Student: The target is a bacterial protein, phage derived protein Gp49-like, or possibly one domain of it: MGFIRYFPDDNSSSSNRLKKLIEEEFKNKNKKLFKRLEVELAKMDLIGADYIFSVLEEERGFNNKKKKIVVLESNFYELRVPKQSKEGVFRVYFTIFPDNKKIMILDAEYKTEKEPKRLEPARNKLKRLKKEAGWNE

The starting design is a 74-residue minibinder: EEEEEEDEIRLVRVRRLLRAIIAILAETGNREAYAEFLRALRNYDDYEDFARALRRLLRIFRRAGEEEEEEEEQ

Predicted starting complex, target first:
Amino acid sequence: MGFIRYFPDDNSSSSNRLKKLIEEEFKNKNKKLFKRLEVELAKMDLIGADYIFSVLEEERGFNNKKKKIVVLESNFYELRVPKQSKEGVFRVYFTIFPDNKKIMILDAEYKTEKEPKRLEPARNKLKRLKKEAGWNE
Amino acid sequence: EEEEEEDEIRLVRVRRLLRAIIAILAETGNREAYAEFLRALRNYDDYEDFARALRRLLRIFRRAGEEEEEEEEQ
Repeated sequence: MGFIRYFPDDNSSSSNRLKKLIEEEFKNKNKKLFKRLEVELAKMDLIGADYIFSVLEEERGFNNKKKKIVVLESNFYELRVPKQSKEGVFRVYFTIFPDNKKIMILDAEYKTEKEPKRLEPARNKLKRLKKEAGWNE
Repeated sequence: EEEEEEDEIRLVRVRRLLRAIIAILAETGNREAYAEFLRALRNYDDYEDFARALRRLLRIFRRAGEEEEEEEEQ
């Protein structure tokens, strides 16, 4: 039905732990911002990559403080909720399937410190996904 | 708990409105309307504001469809 998939996209005993983290634990980190994150995820799930492409096009030329979606590397993106905050920021790391419709969420965090903690794990998951799934990006 | 339940109801409502608009856009094949829809989506991150915007867009798209049907009948 929806376009979002969560890494790893299989039915192992640890499958969907990332989905549970986002849906069940993030609301306890910051309830107000979590509501905003849910809206963004709903857009991604129901519209798919077209929503991402639309945001990227609109934000071309913006400095990073004003961007909702940051391009980290080829086909590696970061959703920020909110764009900038002194309190904390939800960061969702994702990539787009070769069909240019489905979205794979690789990792996520509620960042309150200067250094992101889940960026490198997400990058490593993307490398594994490309190698194992044969994605050409 | 009560606030959490209200948020779930609001999210369901938002998803339902999105599906309705997507269905209309798919039926008409109007690429410009789809682009306008995507642009509108970028500006809303609050459930109530988003739902209100989606309802307005839904009315606009339904009226456009009615006008097209009237032209075909003539």

Which site are we looking at?

Tutor: A mostly helical surface running from target K27 to E58, plus K68 in a loop. Every structure and effect here comes from computer modelling of how the two chains meet, and none is measured. The starting design, our baseline, has no reliably predicted position on the target.

Student: The first mutant swaps binder Y34->K in helix 2 and D46->T in a loop. Neither old residue has contacts we can trust. Tighter, looser or the same?

Tutor: Looser, by prediction, so the baseline stays. The mutant has no settled position either, which leaves no contacts to explain the drop.

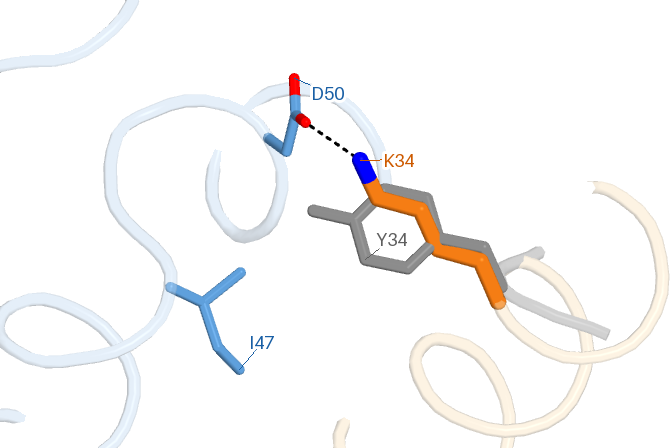
Y34->K near target I47 and D50, with the old side chain in gray, the new one in orange and target residues in blue. Here and below, any dashes link polar atoms that lie close in one sampled model; the text counts only contacts that most of the models share.

Student: What is the expected effect of E4->D with E8->R? Both are in helix 1, again with no known contacts.

Tutor: They are expected to enhance binding, and this becomes the baseline. The binder now has a defined position, with D4 forming a salt bridge to target K31, while R8 has no lasting contact. The charge pair may help anchor the helix, but neither swap can be credited alone.

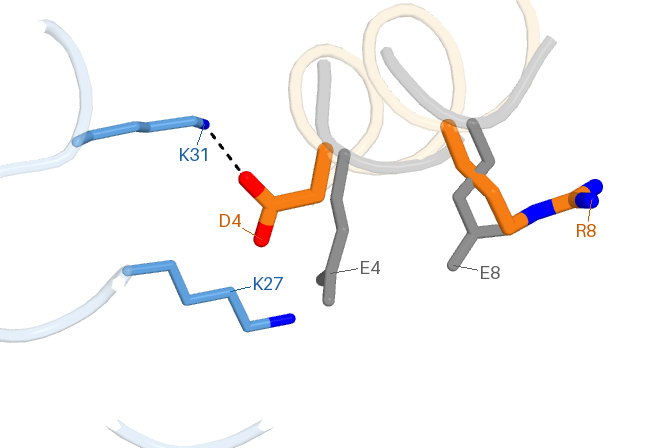
E4->D and E8->R, with target K27 and K31.

Student: Y47, at the start of helix 3, rests against target K35 and V39 and hydrogen-bonds to E38. Does predicted binding go down with Y47->P?

Tutor: No, it goes up sharply, and we keep the swap. P47 gives up the hydrogen bond but still sits against K35 and V39. Elsewhere, binder R42 moves its salt bridge from target E58 to E59, and binder E3 loses one to K35. Proline often suits the first turn of a helix, so it may steady this corner while fitting the surface compactly.

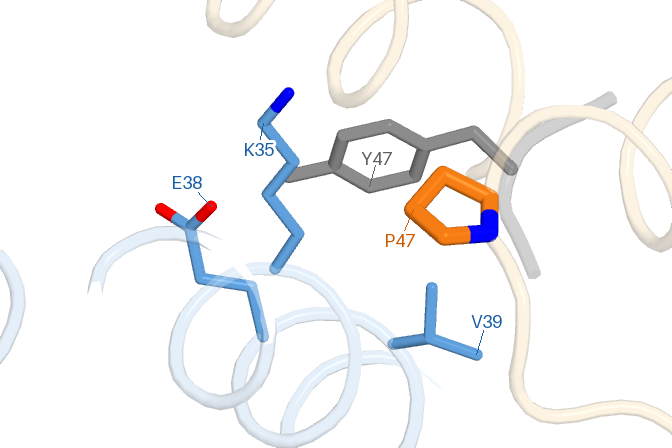
Y47->P, with target K35, E38 and V39.

Student: In helix 2, L41 lies against target I47 and Y51, and its backbone hydrogen-bonds to K43. R42 touches target V55 and E58, pairs with E59, makes a backbone hydrogen bond to K68 and sits near the like-charged K83. Your verdict on L41->R with R42->D?

Tutor: Much looser in the prediction, and the model can no longer place the binder. We discard it. One swap puts a charge on a hydrophobic patch and the other puts an acid beside acids, so either could be responsible.

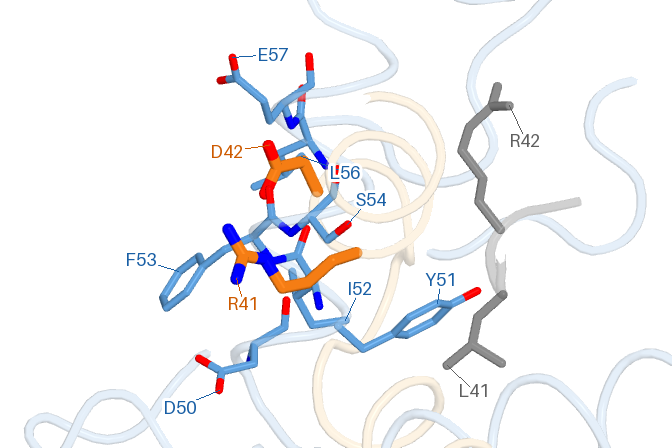
L41->R and R42->D laid onto the earlier design's pose, with target residues including D50, Y51, S54 and E57.

Student: L18 in helix 1 leans on target L46. What should we expect from L18->Y?

Tutor: It is expected to diminish binding greatly, so L18 stays. The binder loses its defined position. Probably the large ring and its hydroxyl do not fit where leucine meets leucine.

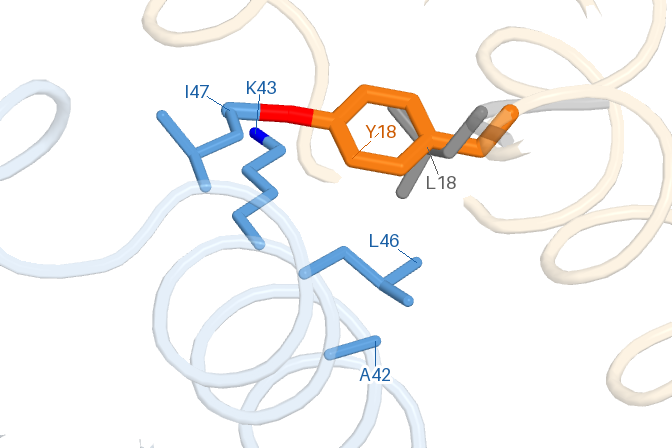
L18->Y, with target A42, K43, L46 and I47.

Student: Next come L41->M, P47->M and F50->W. L41 touches target K43, I47 and Y51, P47 touches K35 and V39, and F50 in helix 3 touches V39 and K43. Does binding fall?

Tutor: Yes, it is predicted to fall, and the baseline stands. M41 and W50 keep the old partners, whereas M47 retains only V39. Losing the proline or crowding the surface with larger side chains could matter, but this mutant cannot separate them.

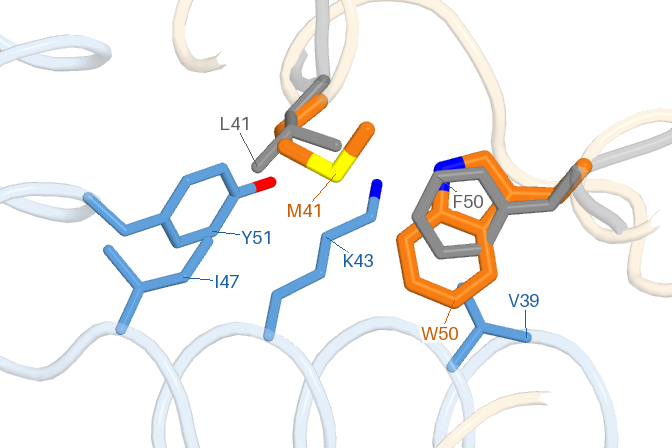
L41->M and F50->W, with target V39, K43, I47 and Y51.

Student: In helix 1, R15 forms a salt bridge with target D45 and lies on L46, while I22 touches target L46 and I47. Tighter, looser or the same with R15->M and I22->V?

Tutor: Far looser, as modelled, with no dependable placement, so neither is kept. Methionine cannot make the salt bridge, and valine offers less hydrophobic surface. Either loss might unseat the helix.

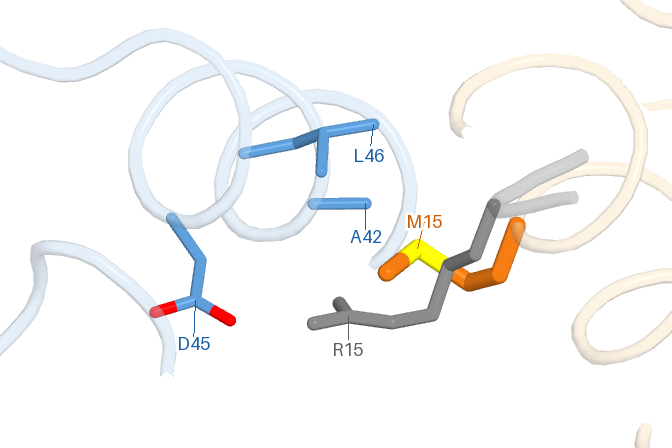
R15->M, with target A42, D45 and L46.

Student: L11, also in helix 1, rests on target E38. What effect is expected from L11->G?

Tutor: A large loss of predicted binding, so we keep leucine. G11 makes no persistent contact with the target. Glycine removes the side chain that covered E38 and tends to destabilize helices, and both effects probably contribute.

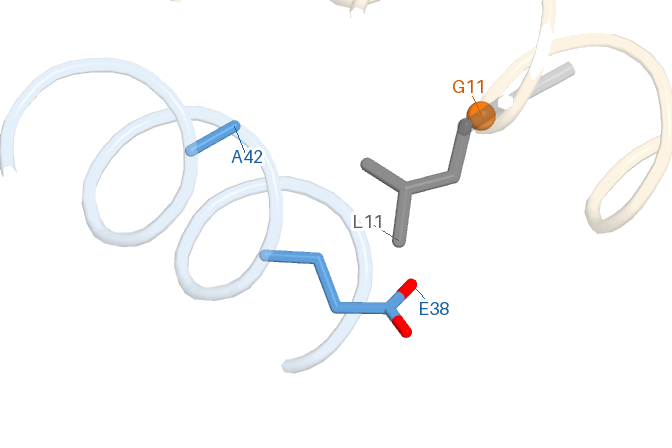
L11->G, with target E38 and A42.

Student: Take the same leucine against target E38 and make L11->K. Does binding go down?

Tutor: Yes, predicted binding goes down, though less than with glycine, and L11 stays again. K11 still lies against E38 and adds a salt bridge to it, but binder D7 stops packing against target K35. The spot seems to favor leucine's shape and hydrophobic bulk over a matching charge.

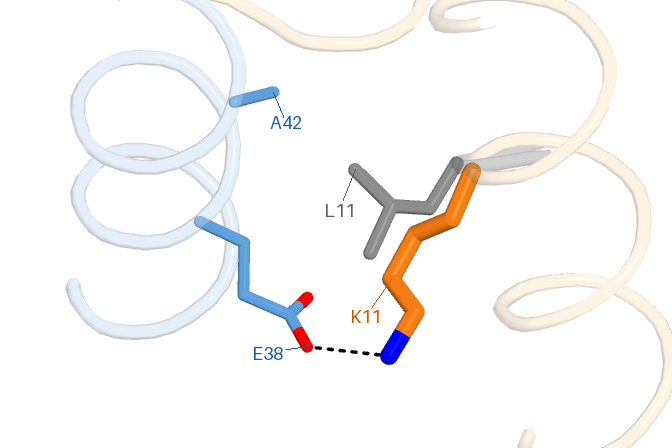
L11->K, with target E38 and A42.

Student: Binder D46 in the loop has no regular partner on the target. Your verdict on D46->T alone?

Tutor: Tighter, the model predicts, and this is the new baseline. T46 has no regular partner here either, but contacts shift around it. Binder V14 reaches target V39 and L41 packs against K43, while binder D45 loses a salt bridge to R36. The benefit is probably indirect, perhaps through the loop's shape. This swap was also in the first mutant, so a poor result for a pair need not condemn both members.

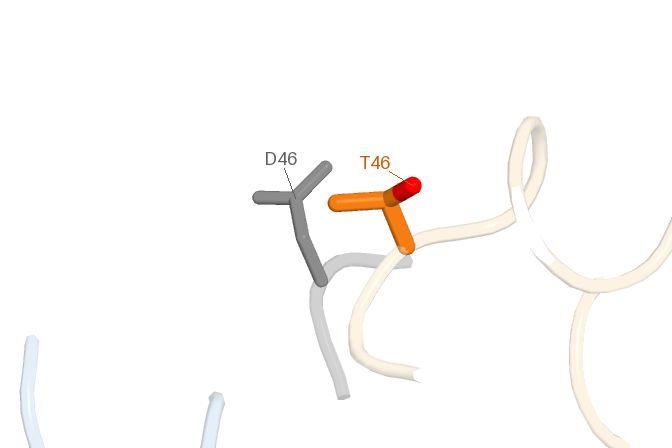
D46->T with the old binder laid onto the new pose, and no target residue close enough to be drawn.

Student: F37 in helix 2 only grazes target I47. What is the expected effect of F37->I?

Tutor: Binding is expected to weaken severely, and the binder's position becomes uncertain. F37 stays. So light a contact hardly explains that. Isoleucine branches right next to the backbone, which may disturb the helix or the binder's own core.

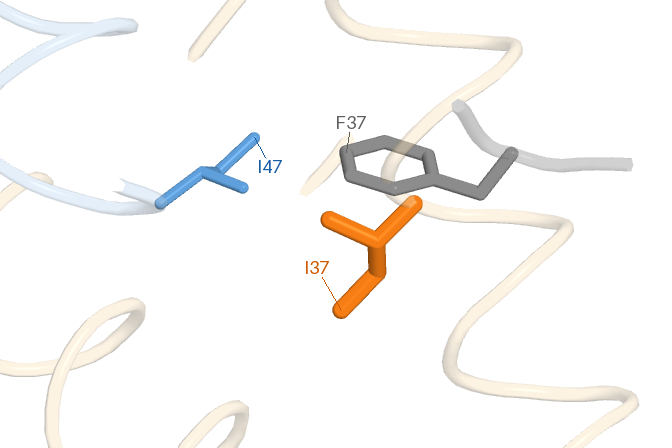
F37->I, with target I47.

Student: Now E27->A, Y44->N and F50->L. E27 in helix 1 has no stable target contact, Y44 in the loop makes a backbone hydrogen bond to target K43, and F50 lies on V39. Does binding drop?

Tutor: No, it rises in the prediction, and all three are carried forward. A27 stays clear of the target, N44 keeps the backbone bond, and L50 just brushes V39 and K43. Binder L18 now packs against target A42, and F37 against I47. Smaller side chains may let the helices settle differently, though no single swap can claim the gain.

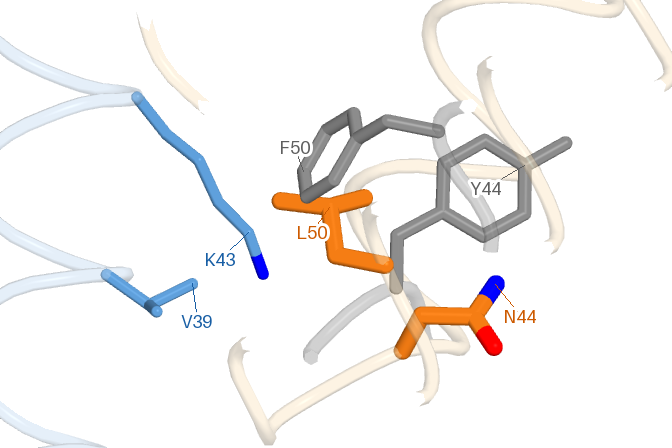
Y44->N and F50->L, with target V39 and K43.

Student: Y34 now lies against target D50 and hydrogen-bonds to it, while E66 and E73 in helix 3 are off the interface. Tighter, looser or the same with Y34->K, E66->A and E73->D?

Tutor: About the same, by prediction, so the baseline is unchanged. K34 makes a salt bridge with D50, which plausibly substitutes for the tyrosine's contacts. A66 and D73 remain off the interface.

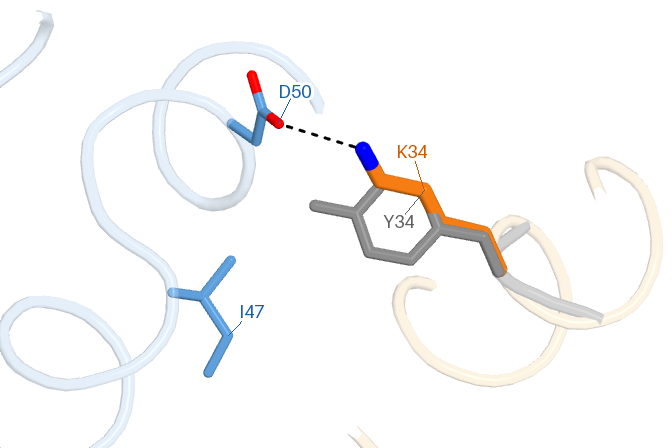
Y34->K, with target I47 and D50.

Student: I60 and E72 in helix 3 have no consistent target contacts. What do you expect from I60->E with E72->A?

Tutor: They are expected to have little effect, and we leave them out. Neither new residue engages the target, which is probably why.

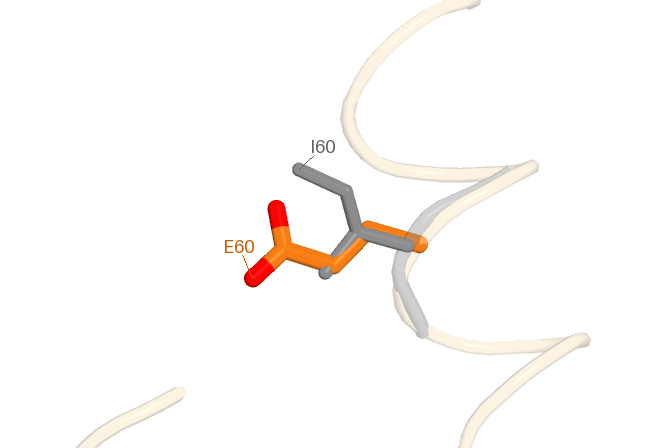
I60->E, with no target residue close enough to be drawn.

Student: I9 in helix 1, N30 in a loop and A53 in helix 3 also lack such contacts. Does binding decline with I9->R, N30->S and A53->V?

Tutor: No, predicted binding stays roughly level, and the baseline holds. The replacements find no partners on the target, and the binder appears to tolerate them.

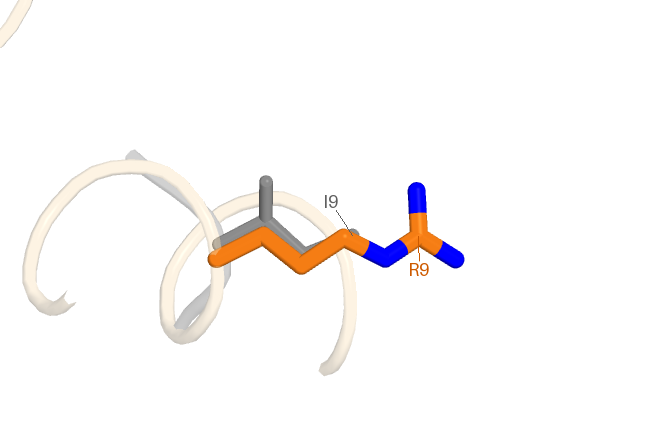
I9->R, with no target residue close enough to be drawn.

Student: L11 rests on target E38, R15 lies on A42 and L46 and pairs with D45, and P47 touches K35 and V39. Your verdict on L11->V, R15->Y and P47->M?

Tutor: Much looser, as computed, so none is kept. V11 hardly reaches E38. Y15 keeps the packing but offers target D45 a hydrogen bond in place of the salt bridge, and M47 touches E38 and V39 but not K35. Each change could cost something, and their shares are unknown.

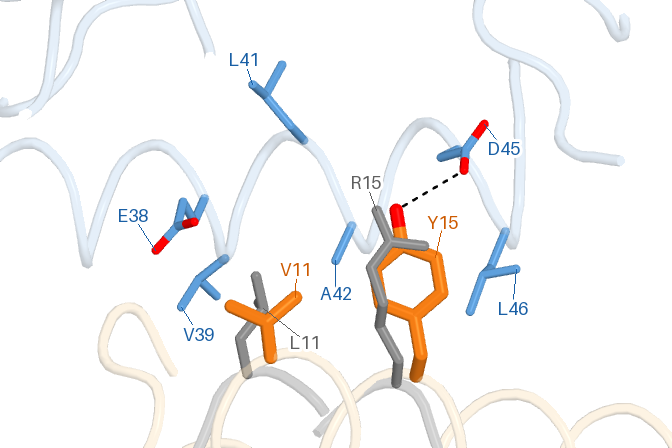
R15->Y and L11->V, with target residues including E38, A42, D45 and L46.

Student: F37 packs against target I47, while A20 in helix 1 and I60 have no steady partners there. What is expected of A20->Q, F37->L and I60->E?

Tutor: Essentially no change in predicted binding, and the baseline remains. Q20 and E60 stay off the target, L37 only skims I47, and binder L18 loses touch with target A42. Those two contacts seem to contribute little.

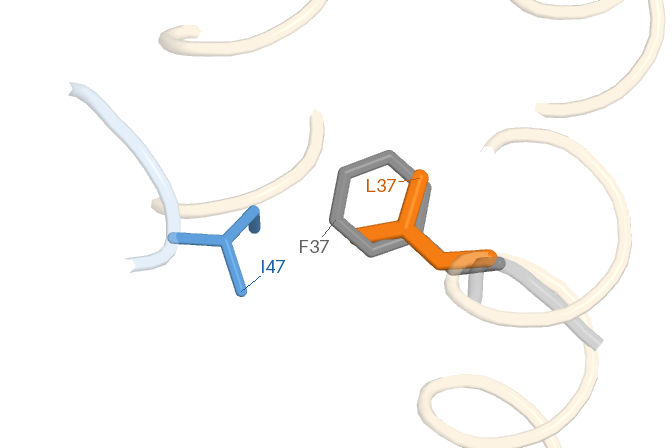
F37->L, with target I47.

Student: R42 now touches target S54, V55 and E58, with a hydrogen bond to S54, a salt bridge to E58 and a backbone bond to K68. Binder D45 in the loop pairs with target R36 and K68, close to the like-charged E40. Does binding go down with R42->Q and D45->V?

Tutor: Yes, steeply in the model, and we drop both. Q42 keeps hydrogen bonds and much of the packing, while V45 merely brushes target K43. The salt bridges from both positions vanish, which is the likely cause, though we cannot say which matters more.

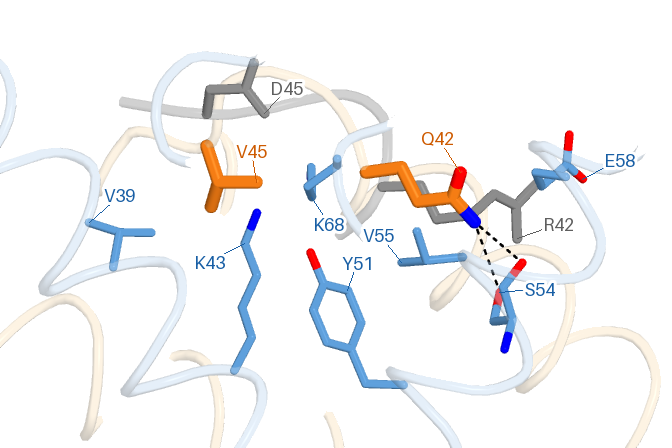
R42->Q and D45->V, with target residues including K43, S54, E58 and K68.

Student: Back to F37, against target I47. Tighter, looser or the same with F37->L alone?

Tutor: About the same, by prediction, so F37 stays. Again L37 only skims I47, and binder L18 loses target A42. The aromatic ring looks dispensable. The contrast with isoleucine, though seen on an earlier baseline, suggests that branching next to the backbone is the problem.

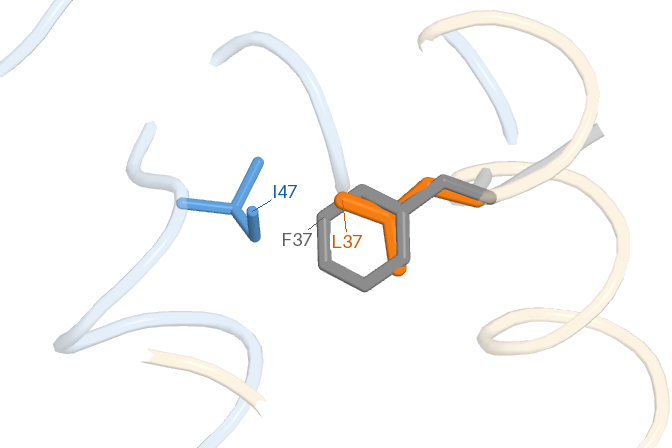
F37->L, with target I47.

Student: Which design comes out best overall?

Tutor: The one carrying E4->D, E8->R, E27->A, Y44->N, D46->T, Y47->P and F50->L. It has a confidently modelled interface and is predicted to bind far better than the start: EEEDEEDRIRLVRVRRLLRAIIAILAATGNREAYAEFLRALRNNDTPEDLARALRRLLRIFRRAGEEEEEEEEQ

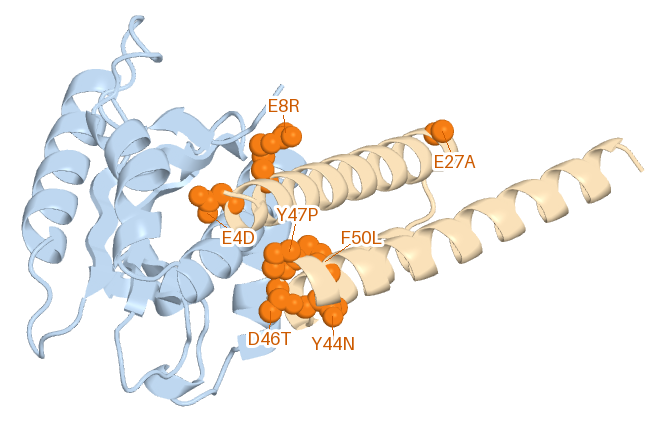
The whole final complex, with the target pale blue, the binder pale orange and side chains that differ from the start as orange spheres.

Student: So what does this target want from a binder?

Tutor: The predictions favor a hydrophobic center with matched charges around it. Binder L18, I22 and L41 cover the patch formed by target A42, L46, I47 and Y51. Position 37 takes phenylalanine or leucine beside target I47, and position 11 prefers leucine against E38. Proline at 47 suits target K35 and V39, and threonine at 46 ends up against R36.

Around the edge, the favored design sets binder R15 against target D45 and R42 against E58. Its acids face the target's bases: D4 with K31, D7 with K35, and D45 with R36 and K68. Tyrosine or lysine at 34 appears able to serve target D50. Several of these preferences rest on combined swaps or contacts alone, so they are less certain.

The predictions argue against tyrosine at 18, isoleucine at 37, and glycine or lysine at 11. More tentatively, they discourage a charge at 41, methionine at 47, and removing the charges at 15, 42 and 45. Swaps in the later part of helix 3, away from the target, make little predicted difference.